# Minibinder variants against Giardia RPABC3

The target is DNA-directed RNA polymerases I, II, and III subunit RPABC3 from Giardia intestinalis.

Target sequence: MSLYSSRFSIASFDPECVKYYDNIGRVLLESTDDPDVFLTLDYNLELYPKLNKNARSLEVQILSSISYQDFNVSADSPNYDPKLSEILHDAYPDLDYAMHGTVFEFRAVGDKVDMFISFGGLIAKLQAPAFRLERFKFGMKLYLLCCNTM

Starting binder: MKKFAYILGPDGMLKQYEKVAKVIKKRKPELGDLAEIFIENLKEAKENPEEFDEYKKILDDLIIEALIIIREIERQ

The predicted pose of the binder on its target:
């Protein structure tokens, strides 16, 4: 089930991140669908080669579950399901990158909210008006997918 | 494209945890050392899903707490 989805333009890559972290990148993303939404995203450089200086945009989908035909897996499931790897590209043909994580903080910043997600220690910060984040909760598990990187 | 599936499977998770533990260790050495212990427990538990999930839960909680502490220091 999709909790949030948007096309994002790539505003900048953080040059400091690669200096301090072995093969971890950080990118600042601006939603083209929702001008009041921003995403700062840590990612594994080795597993997401398309996300580089030549890339200009990507689609981000934040999901509570992944479904394809009769298969469904909740992000809350404690066990890795190897069938997920088998069906993921069928469910998302343009998929370039995927992470599983946990919401661990909400912080009010003016009239917006910063929501923080940890993907085993890689951090995403999604900044949006509160009404766009209504379906997210502290401690919630989710998938973040990056698709159609151009 | 097969490489992104490793982040969602045990081997990818372990490699990701190792990178994160190095980051934590630079800022909070004792928490990074503790994370490394649980990463070794995960490696030993790879063939036992229940044991793997138990150590993974502990490790994920530890990492979140370490990141909160590190971010609070950096905010000041």
């Amino acid at each position: 089930m999709s909790l949030y989805s948007s096309r994002f333009s790539i505003a900048s890559f953080d040059p400091e991140c690669v200096k301090y972290y072995d093969n971890i990148g950080r990118v600042l993303l601006e939603s083209t669908d929702d001008p009041d939404v921003f995403l700062t995203l840590d990612y594994n450089l080795e597993l997401y080669p398309k996300l580089n200086k030549n890339a200009r945009s990507l689609e981000v989908q934040i999901l509570s579950s992944i479904s394809y035909q009769d298969f469904n897996v909740s992000a809350d499931s404690p066990n890795y399901d190897p069938k997920l790897s088998e069906i993921l590209h069928d469910a998302y043909p343009d998929l370039d990158y995927a992470m599983h994580g946990t919401v661990f903080e909400f912080r009010a910043v003016g009239d917006k909210v910063d929501m923080f997600i940890s993907f085993g220690g890689l951090i995403a910060k999604l900044q949006a008006p509160a009404f766009r984040l209504e379906r997210f909760k502290f401690g919630m598990k989710l998938y973040l997918l990056c698709c159609n990187t151009m | 494209m097969k490489k992104f599936a490793y982040i969602l499977g045990p081997d990818g998770m372990l490699k990701q945890y190792e990178k994160v533990a190095k980051v934590i260790k630079k800022r909070k050495p004792e928490l990074g050392d503790l994370a490394e212990i649980f990463i070794e427990n995960l490696k030993e538990a790879k063939e036992n899903p229940e044991e793997f999930d138990e150590y993974k839960k502990i490790l994920d909680d530890l990492i979140i707490e370490a990141l909160i502490i590190i971010r609070e220091i950096e905010r000041q």

All structures here come from models, and every effect on binding is predicted from them, not measured.

## Round 1: M1E + Q16W + I64T

In the starting binder, Met1 touches target His89, Gln16 hydrogen-bonds to target Asn44 and meets Leu122, and Ile64 rests on target Thr102, Phe104 and Ser118. Together the mutations are predicted to diminish binding. The variant cannot be placed reliably. Crowding by tryptophan or lost nonpolar contact at position 64 could be responsible.

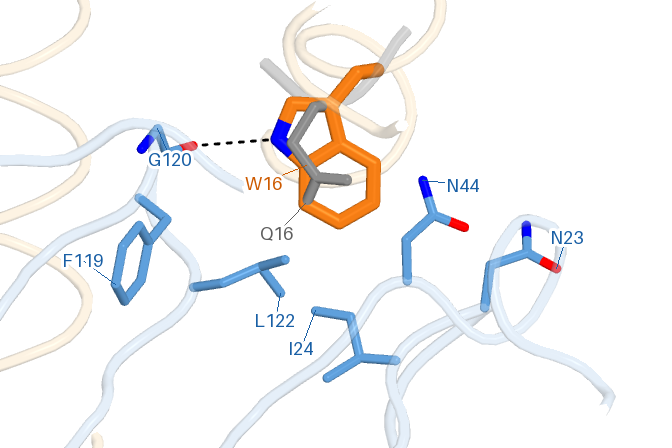
Q16W near target Asn44 and Leu122, with the old side chain gray, the new one orange and target residues blue. Here and below, any dashes link polar atoms that lie close in one sampled model; the text counts only contacts that most of the models share.

## Round 2: I7L + V23I

Ile7, in the binder's N-terminal loop, contacts target Leu47, while Val23 in helix 1 meets target Tyr21. Predicted binding holds steady. Leu7 grazes target Ala98 and Met99, and Ile23 keeps the tyrosine contact, as might be expected of a conservative swap.

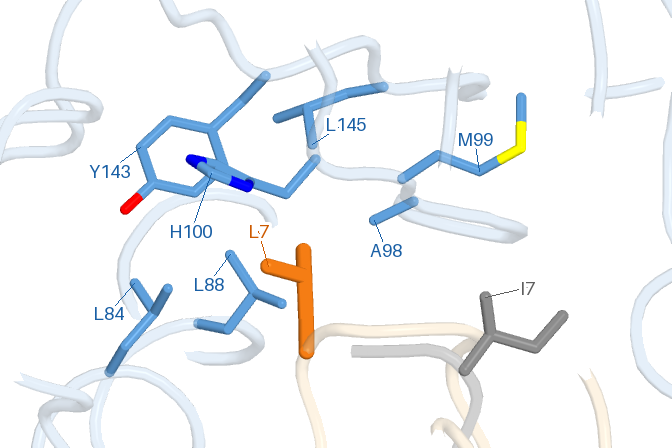
I7L overlaid near target Ala98 and Met99.

## Round 3: F4I + I7D

The binder's Phe4 lies against target Leu88, His89 and Leu95, and its Ile7 against target Leu47. The pair is predicted to leave binding much the same. Ile4 only brushes target Leu47 and Asp7 has no stable partner, suggesting that the old contacts are dispensable.

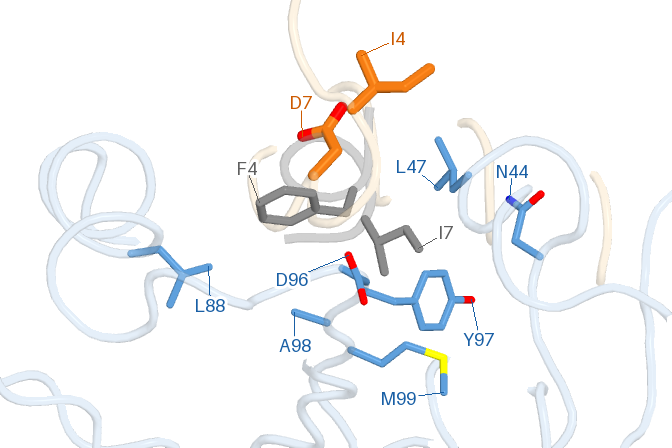
F4I + I7D with target Leu47 and Leu88.

## Round 4: K3R

Lys3 in the binder's loop skims target Leu47. No real change in binding is predicted. Arginine retains both the positive charge and the marginal contact.

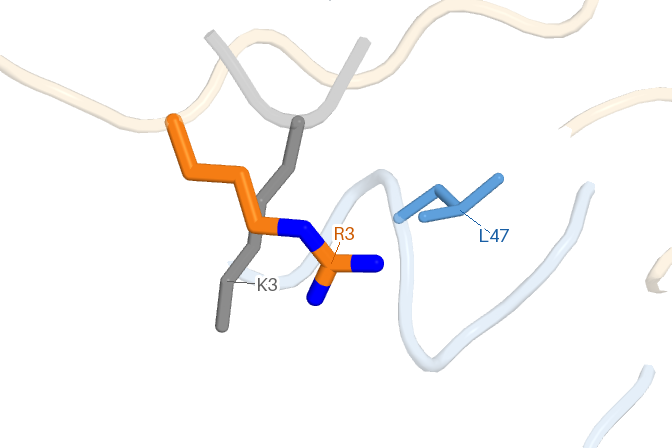
K3R beside target Leu47.

## Round 5: L8E + V20E + L67Y

Binder Leu8 sits on target Met99, His100 and Tyr143. Binder Val20 and Leu67 both cover target Gly121, with Leu67 also reaching target Ile123. This set is predicted to diminish binding sharply, and no dependable arrangement emerges. Burying carboxylates at formerly nonpolar contacts is a plausible cause, as is the bulk of tyrosine.

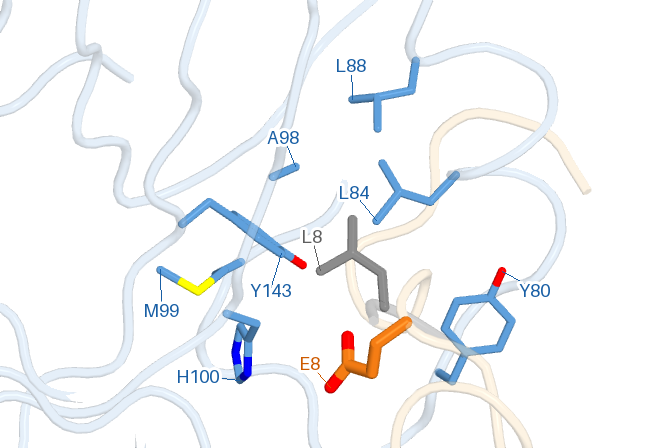
L8E overlaid on the incumbent's pose near target Met99, His100 and Tyr143.

## Round 6: I7E + L8A

These mutations replace binder Ile7, on target Leu47, and binder Leu8, on target Met99, His100 and Tyr143. Binding is predicted to stay level. Neither new residue holds a contact, and binder Gln16 moves its hydrogen bond from target Asn44 to the backbone of target Phe119. Leu8 thus appears less important than its contacts imply.

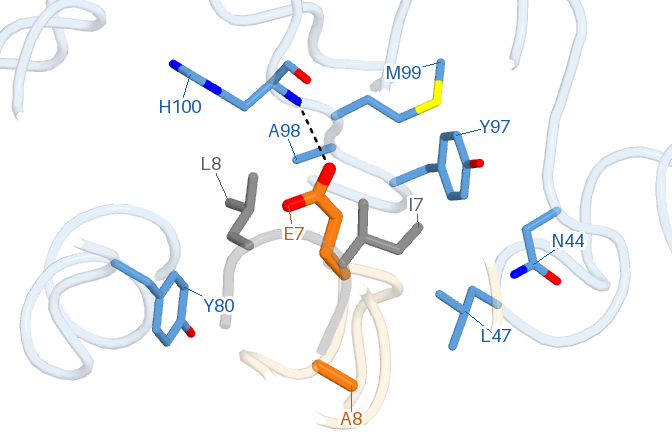
I7E + L8A near target Leu47, Met99 and His100.

## Round 7: K26F

Lys26 in binder helix 1 only just reaches target Tyr20. The predicted effect is negligible. Phe26 finds no lasting contact, so its ring probably adds nothing to the interface.

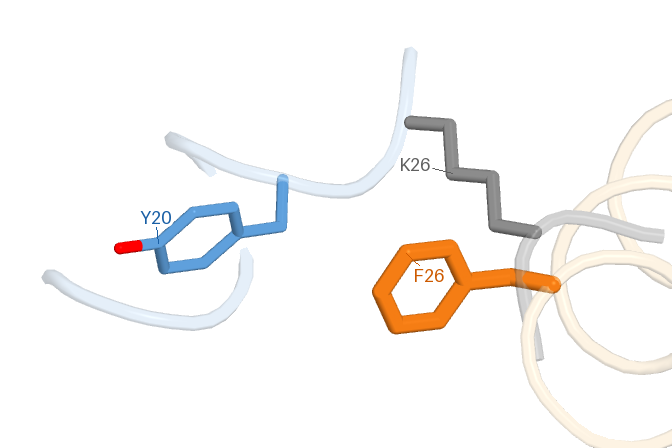
K26F near target Tyr20.

## Round 8: R27Y

The next binder residue, Arg27, has no consistent target partner. Tyrosine is predicted to boost binding, and this variant replaces the start as the incumbent. Tyr27 lies against target Tyr20. Elsewhere, binder Val20 and Phe52 gain contacts with target Tyr21 and Tyr80 respectively, and binder Lys56 hydrogen-bonds to target His100. The benefit may come from the aromatic contact, this wider settling, or both.

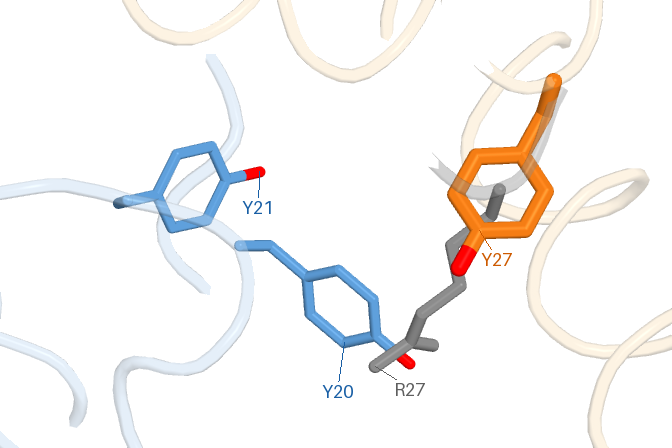
R27Y with target Tyr20 and Tyr21.

## Round 9: D53G

Asp53 in binder helix 3 leans on target Pro78. Predicted binding hardly moves, so the incumbent stays. Gly53 grazes target Pro78 and Tyr80, while binder Asp61 gains a salt bridge to target Lys141 that may offset any loss.

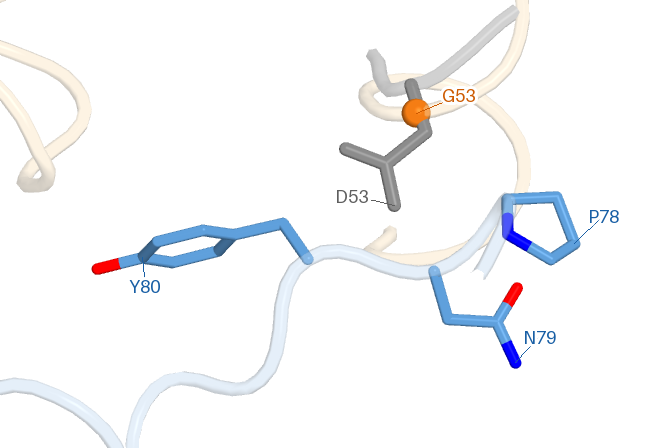
D53G beside target Pro78, Asn79 and Tyr80.

## Round 10: K2W + Y17L + K56D

Binder Lys2 touches target His89, with a backbone hydrogen bond, and lies near the like-charged target Lys50. Binder Tyr17 brushes target Gly120, and binder Lys56 hydrogen-bonds to target His100. The combination is predicted to diminish binding greatly. No reliable complex results. The short, acidic Asp56 probably cannot replace lysine as a hydrogen-bond donor, but the three effects cannot be separated.

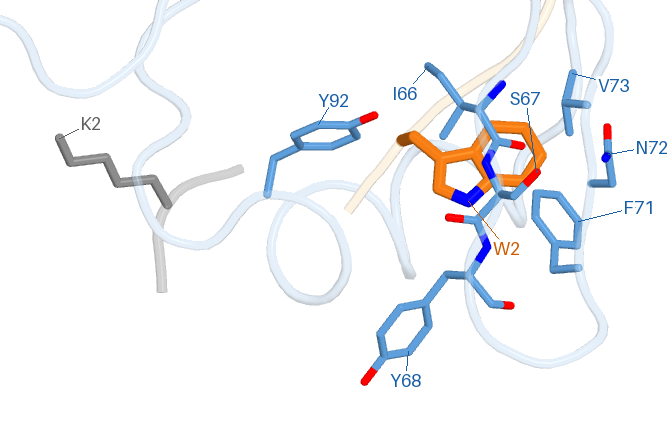
K2W overlaid on the incumbent's pose near target Tyr68, Phe71 and Tyr92.

## Round 11: K19I

Lys19 in binder helix 1 forms a salt bridge with target Glu46 and a hydrogen bond to the backbone of target Asp22. On its own, isoleucine is predicted to diminish binding. It touches target Asn23 and Ile24, but its side chain can make neither polar interaction. Binder Lys15 takes over the salt bridge, apparently without making up the loss.

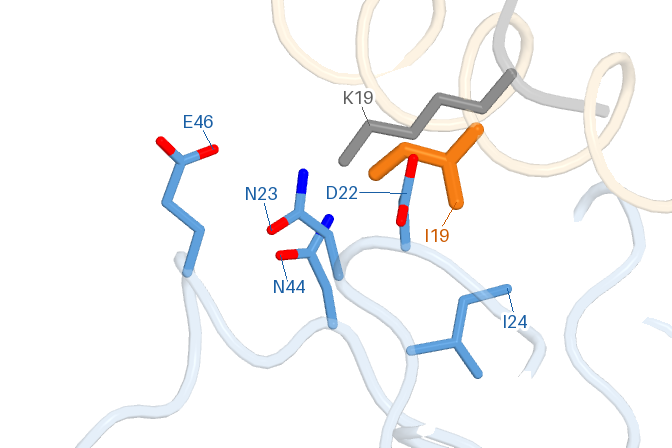
K19I among target Asp22, Asn23, Ile24 and Glu46.

## Round 12: F4V + V20E

Binder Phe4 now contacts target Leu88, Leu95 and Ala98, and binder Val20 meets target Tyr21 and Gly121. Changing both is predicted to diminish binding. Val4 keeps the leucine contacts and Glu20 stays on the glycine, but binder Lys19 loses its bridge to target Glu46. Since position 4 tolerates isoleucine in round 3, the likelier cause is a carboxylate pressed against the target backbone.

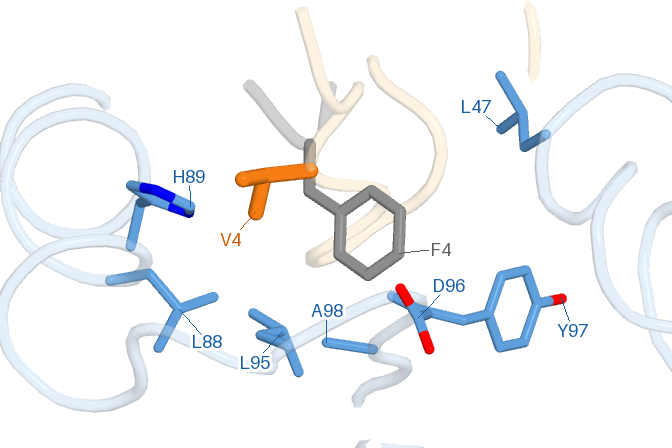
F4V with target Leu88, Leu95 and Ala98.

## Round 13: A5L + V20T

Binder Ala5 has no regular contact, while binder Val20 rests on target Tyr21 and Gly121. The pair is predicted to boost binding, and both mutations carry forward. Leu5 also lacks a partner, whereas Thr20 hydrogen-bonds to target Tyr21 and the backbone of target Gly120. A valine-sized residue with a hydroxyl plausibly suits this spot, although neither mutation is tested alone.

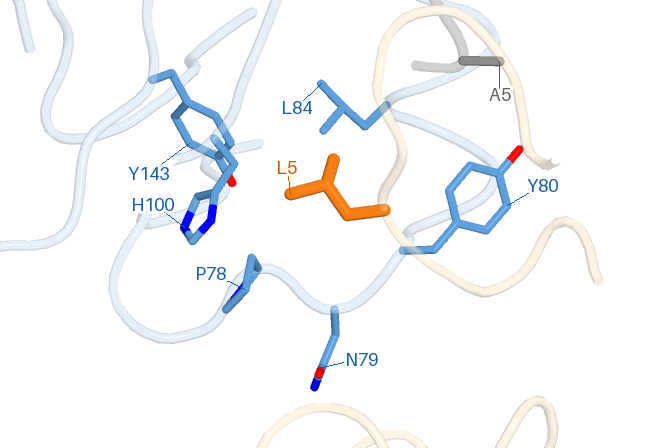
A5L in overlay, with target Tyr80, Leu84 and His100.

## Round 14: D53G

In the new incumbent, Asp53 touches and hydrogen-bonds to target Asn79. Glycine is again predicted to leave binding unchanged and is not kept. It lightly contacts target Pro78 and Tyr80, and the latter gains a backbone hydrogen bond with binder Pro49 and contact with binder Phe52. This target loop seems to accept alternative contacts.

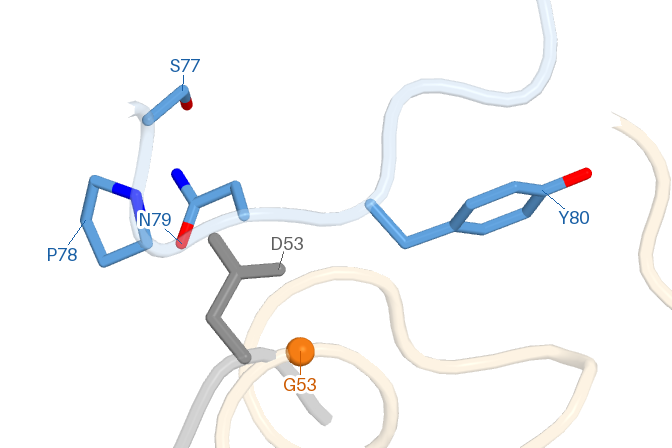
D53G near target Ser77, Pro78, Asn79 and Tyr80.

## Round 15: I7N + G12E + E74Y

On the binder, Ile7 contacts target Met99, Gly12 skims target Leu47, and Glu74 meets target Tyr20. The trio is predicted to boost binding and joins the incumbent. Asn7 lies against target Leu47, while Glu12 and Tyr74 have no steady partners. Binder Thr20 gains contact with target Gly121 but loses its bond to target Tyr21. These contacts do not clearly explain the gain.

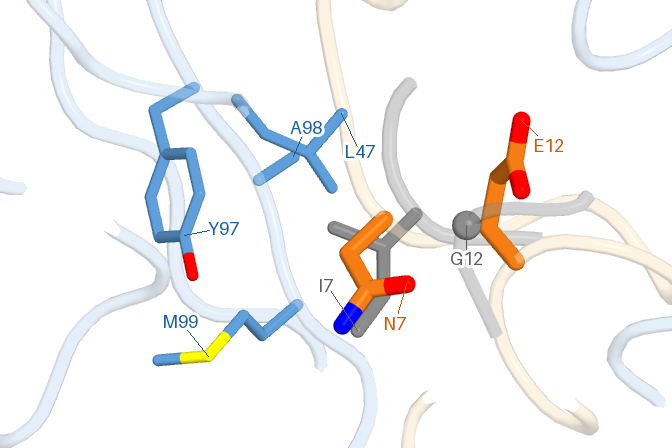
I7N + G12E near target Leu47 and Met99.

## Round 16: L5S + Y27R + R75L

Binder Leu5 and Tyr27 only graze target His89 and Tyr20 respectively, and binder Arg75 holds no contact. Binding is predicted to remain similar, so the incumbent stands. Ser5 meets target Leu47, Arg27 has no partner, and Leu75 brushes target Arg107 and Phe116. Tyr27 may matter less in this background than in round 8, or the other mutations may compensate.

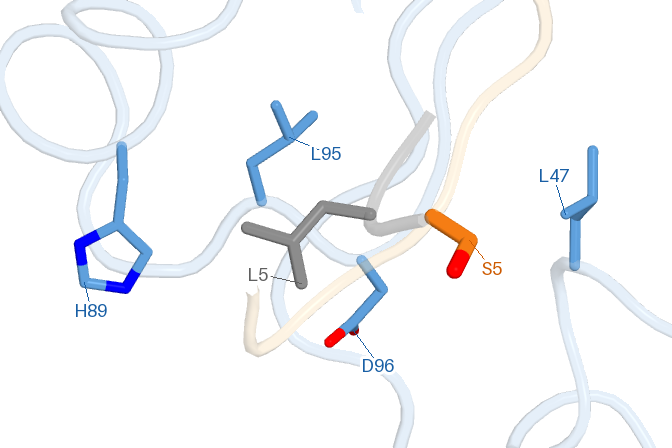
L5S with target Leu47 and His89.

## Round 17: Y6F + L8I + I64H

Binder Tyr6 covers target Leu95, Tyr97 and Ala98, and binder Leu8 covers target Ala98, Met99, His100 and Tyr143. Binder Ile64 sits on target Thr102, Phe104 and Ser118. These mutations are predicted to diminish binding severely.

The binder shifts. Phe6 reaches a patch including target Asn44, Leu47 and Leu122, Ile8 meets target Tyr80 and Ala98, and His64 hydrogen-bonds to target Ser118 but leaves Thr102. Binder Asp53 and Lys56 lose their hydrogen bonds to the target. A polar ring at position 64 may unseat helix 3, or the rearranged loop may displace it.

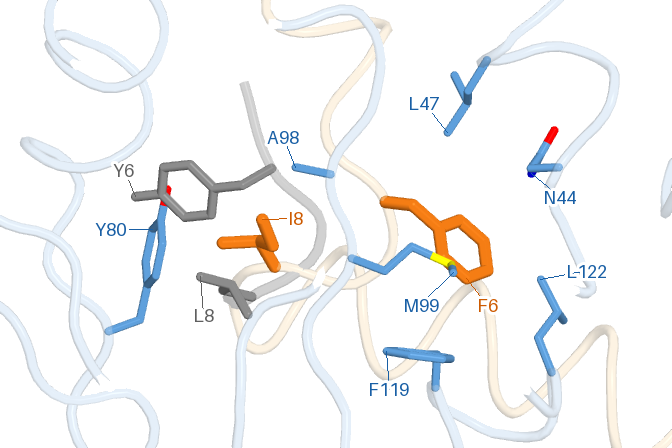
Y6F + L8I overlaid near target Leu47, Tyr80 and Ala98.

## Round 18: I63D

Ile63 in binder helix 3 presses against target Gly120. This single mutation is predicted to diminish binding drastically, leaving no trustworthy placement. Glycine lets a partner approach its backbone closely, so aspartate would probably lose its surrounding water without gaining a countercharge.

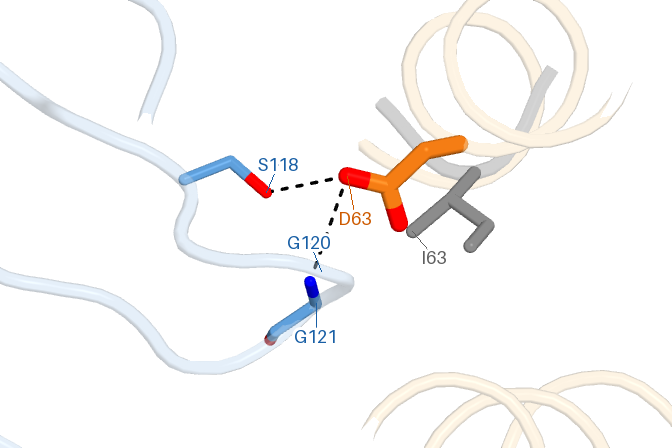
I63D beside target Ser118, Gly120 and Gly121.

## What the target wants from a binder

The best design is the round 15 variant, which carries A5L + I7N + G12E + V20T + R27Y + E74Y. Together these are predicted to boost binding greatly over the start.

Final binder: MKKFLYNLGPDEMLKQYEKTAKVIKKYKPELGDLAEIFIENLKEAKENPEEFDEYKKILDDLIIEALIIIREIYRQ

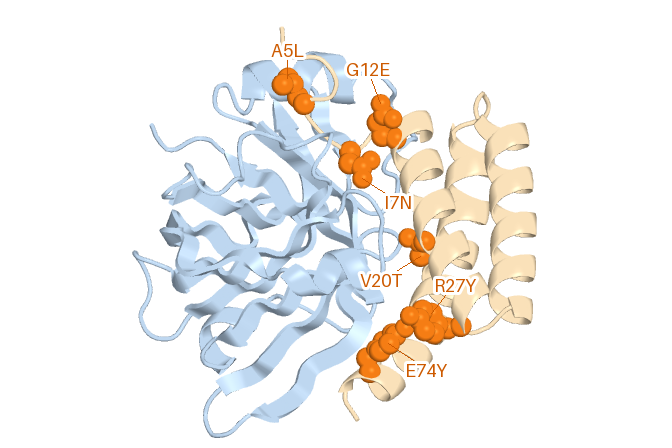
The final complex, with the target pale blue, the binder pale orange and side chains that differ from the start as orange spheres.

The predictions favor uncharged side chains over target Gly120 and Gly121: a hydrophobic Ile63 and a compact residue at binder position 20, where threonine can hydrogen-bond to the backbone. They also favor lysine over isoleucine at binder position 19, near target Asp22 and Glu46, although in the final model the salt bridge runs from binder Lys22 to target Asp22. Binder Tyr27, near target Tyr20, helps in at least one background.

In helix 3, the favored binder keeps nonpolar Ile64 and Ile68 on target Phe104, and Lys56 bonded to target His100, though none is tested alone. The binder's N-terminal loop and position 53 are more forgiving.

The clearest change to avoid is aspartate at binder position 63. Acidic residues at 20 or 56 and polar replacements at 64 are also suspect, but that evidence comes only from combined mutations.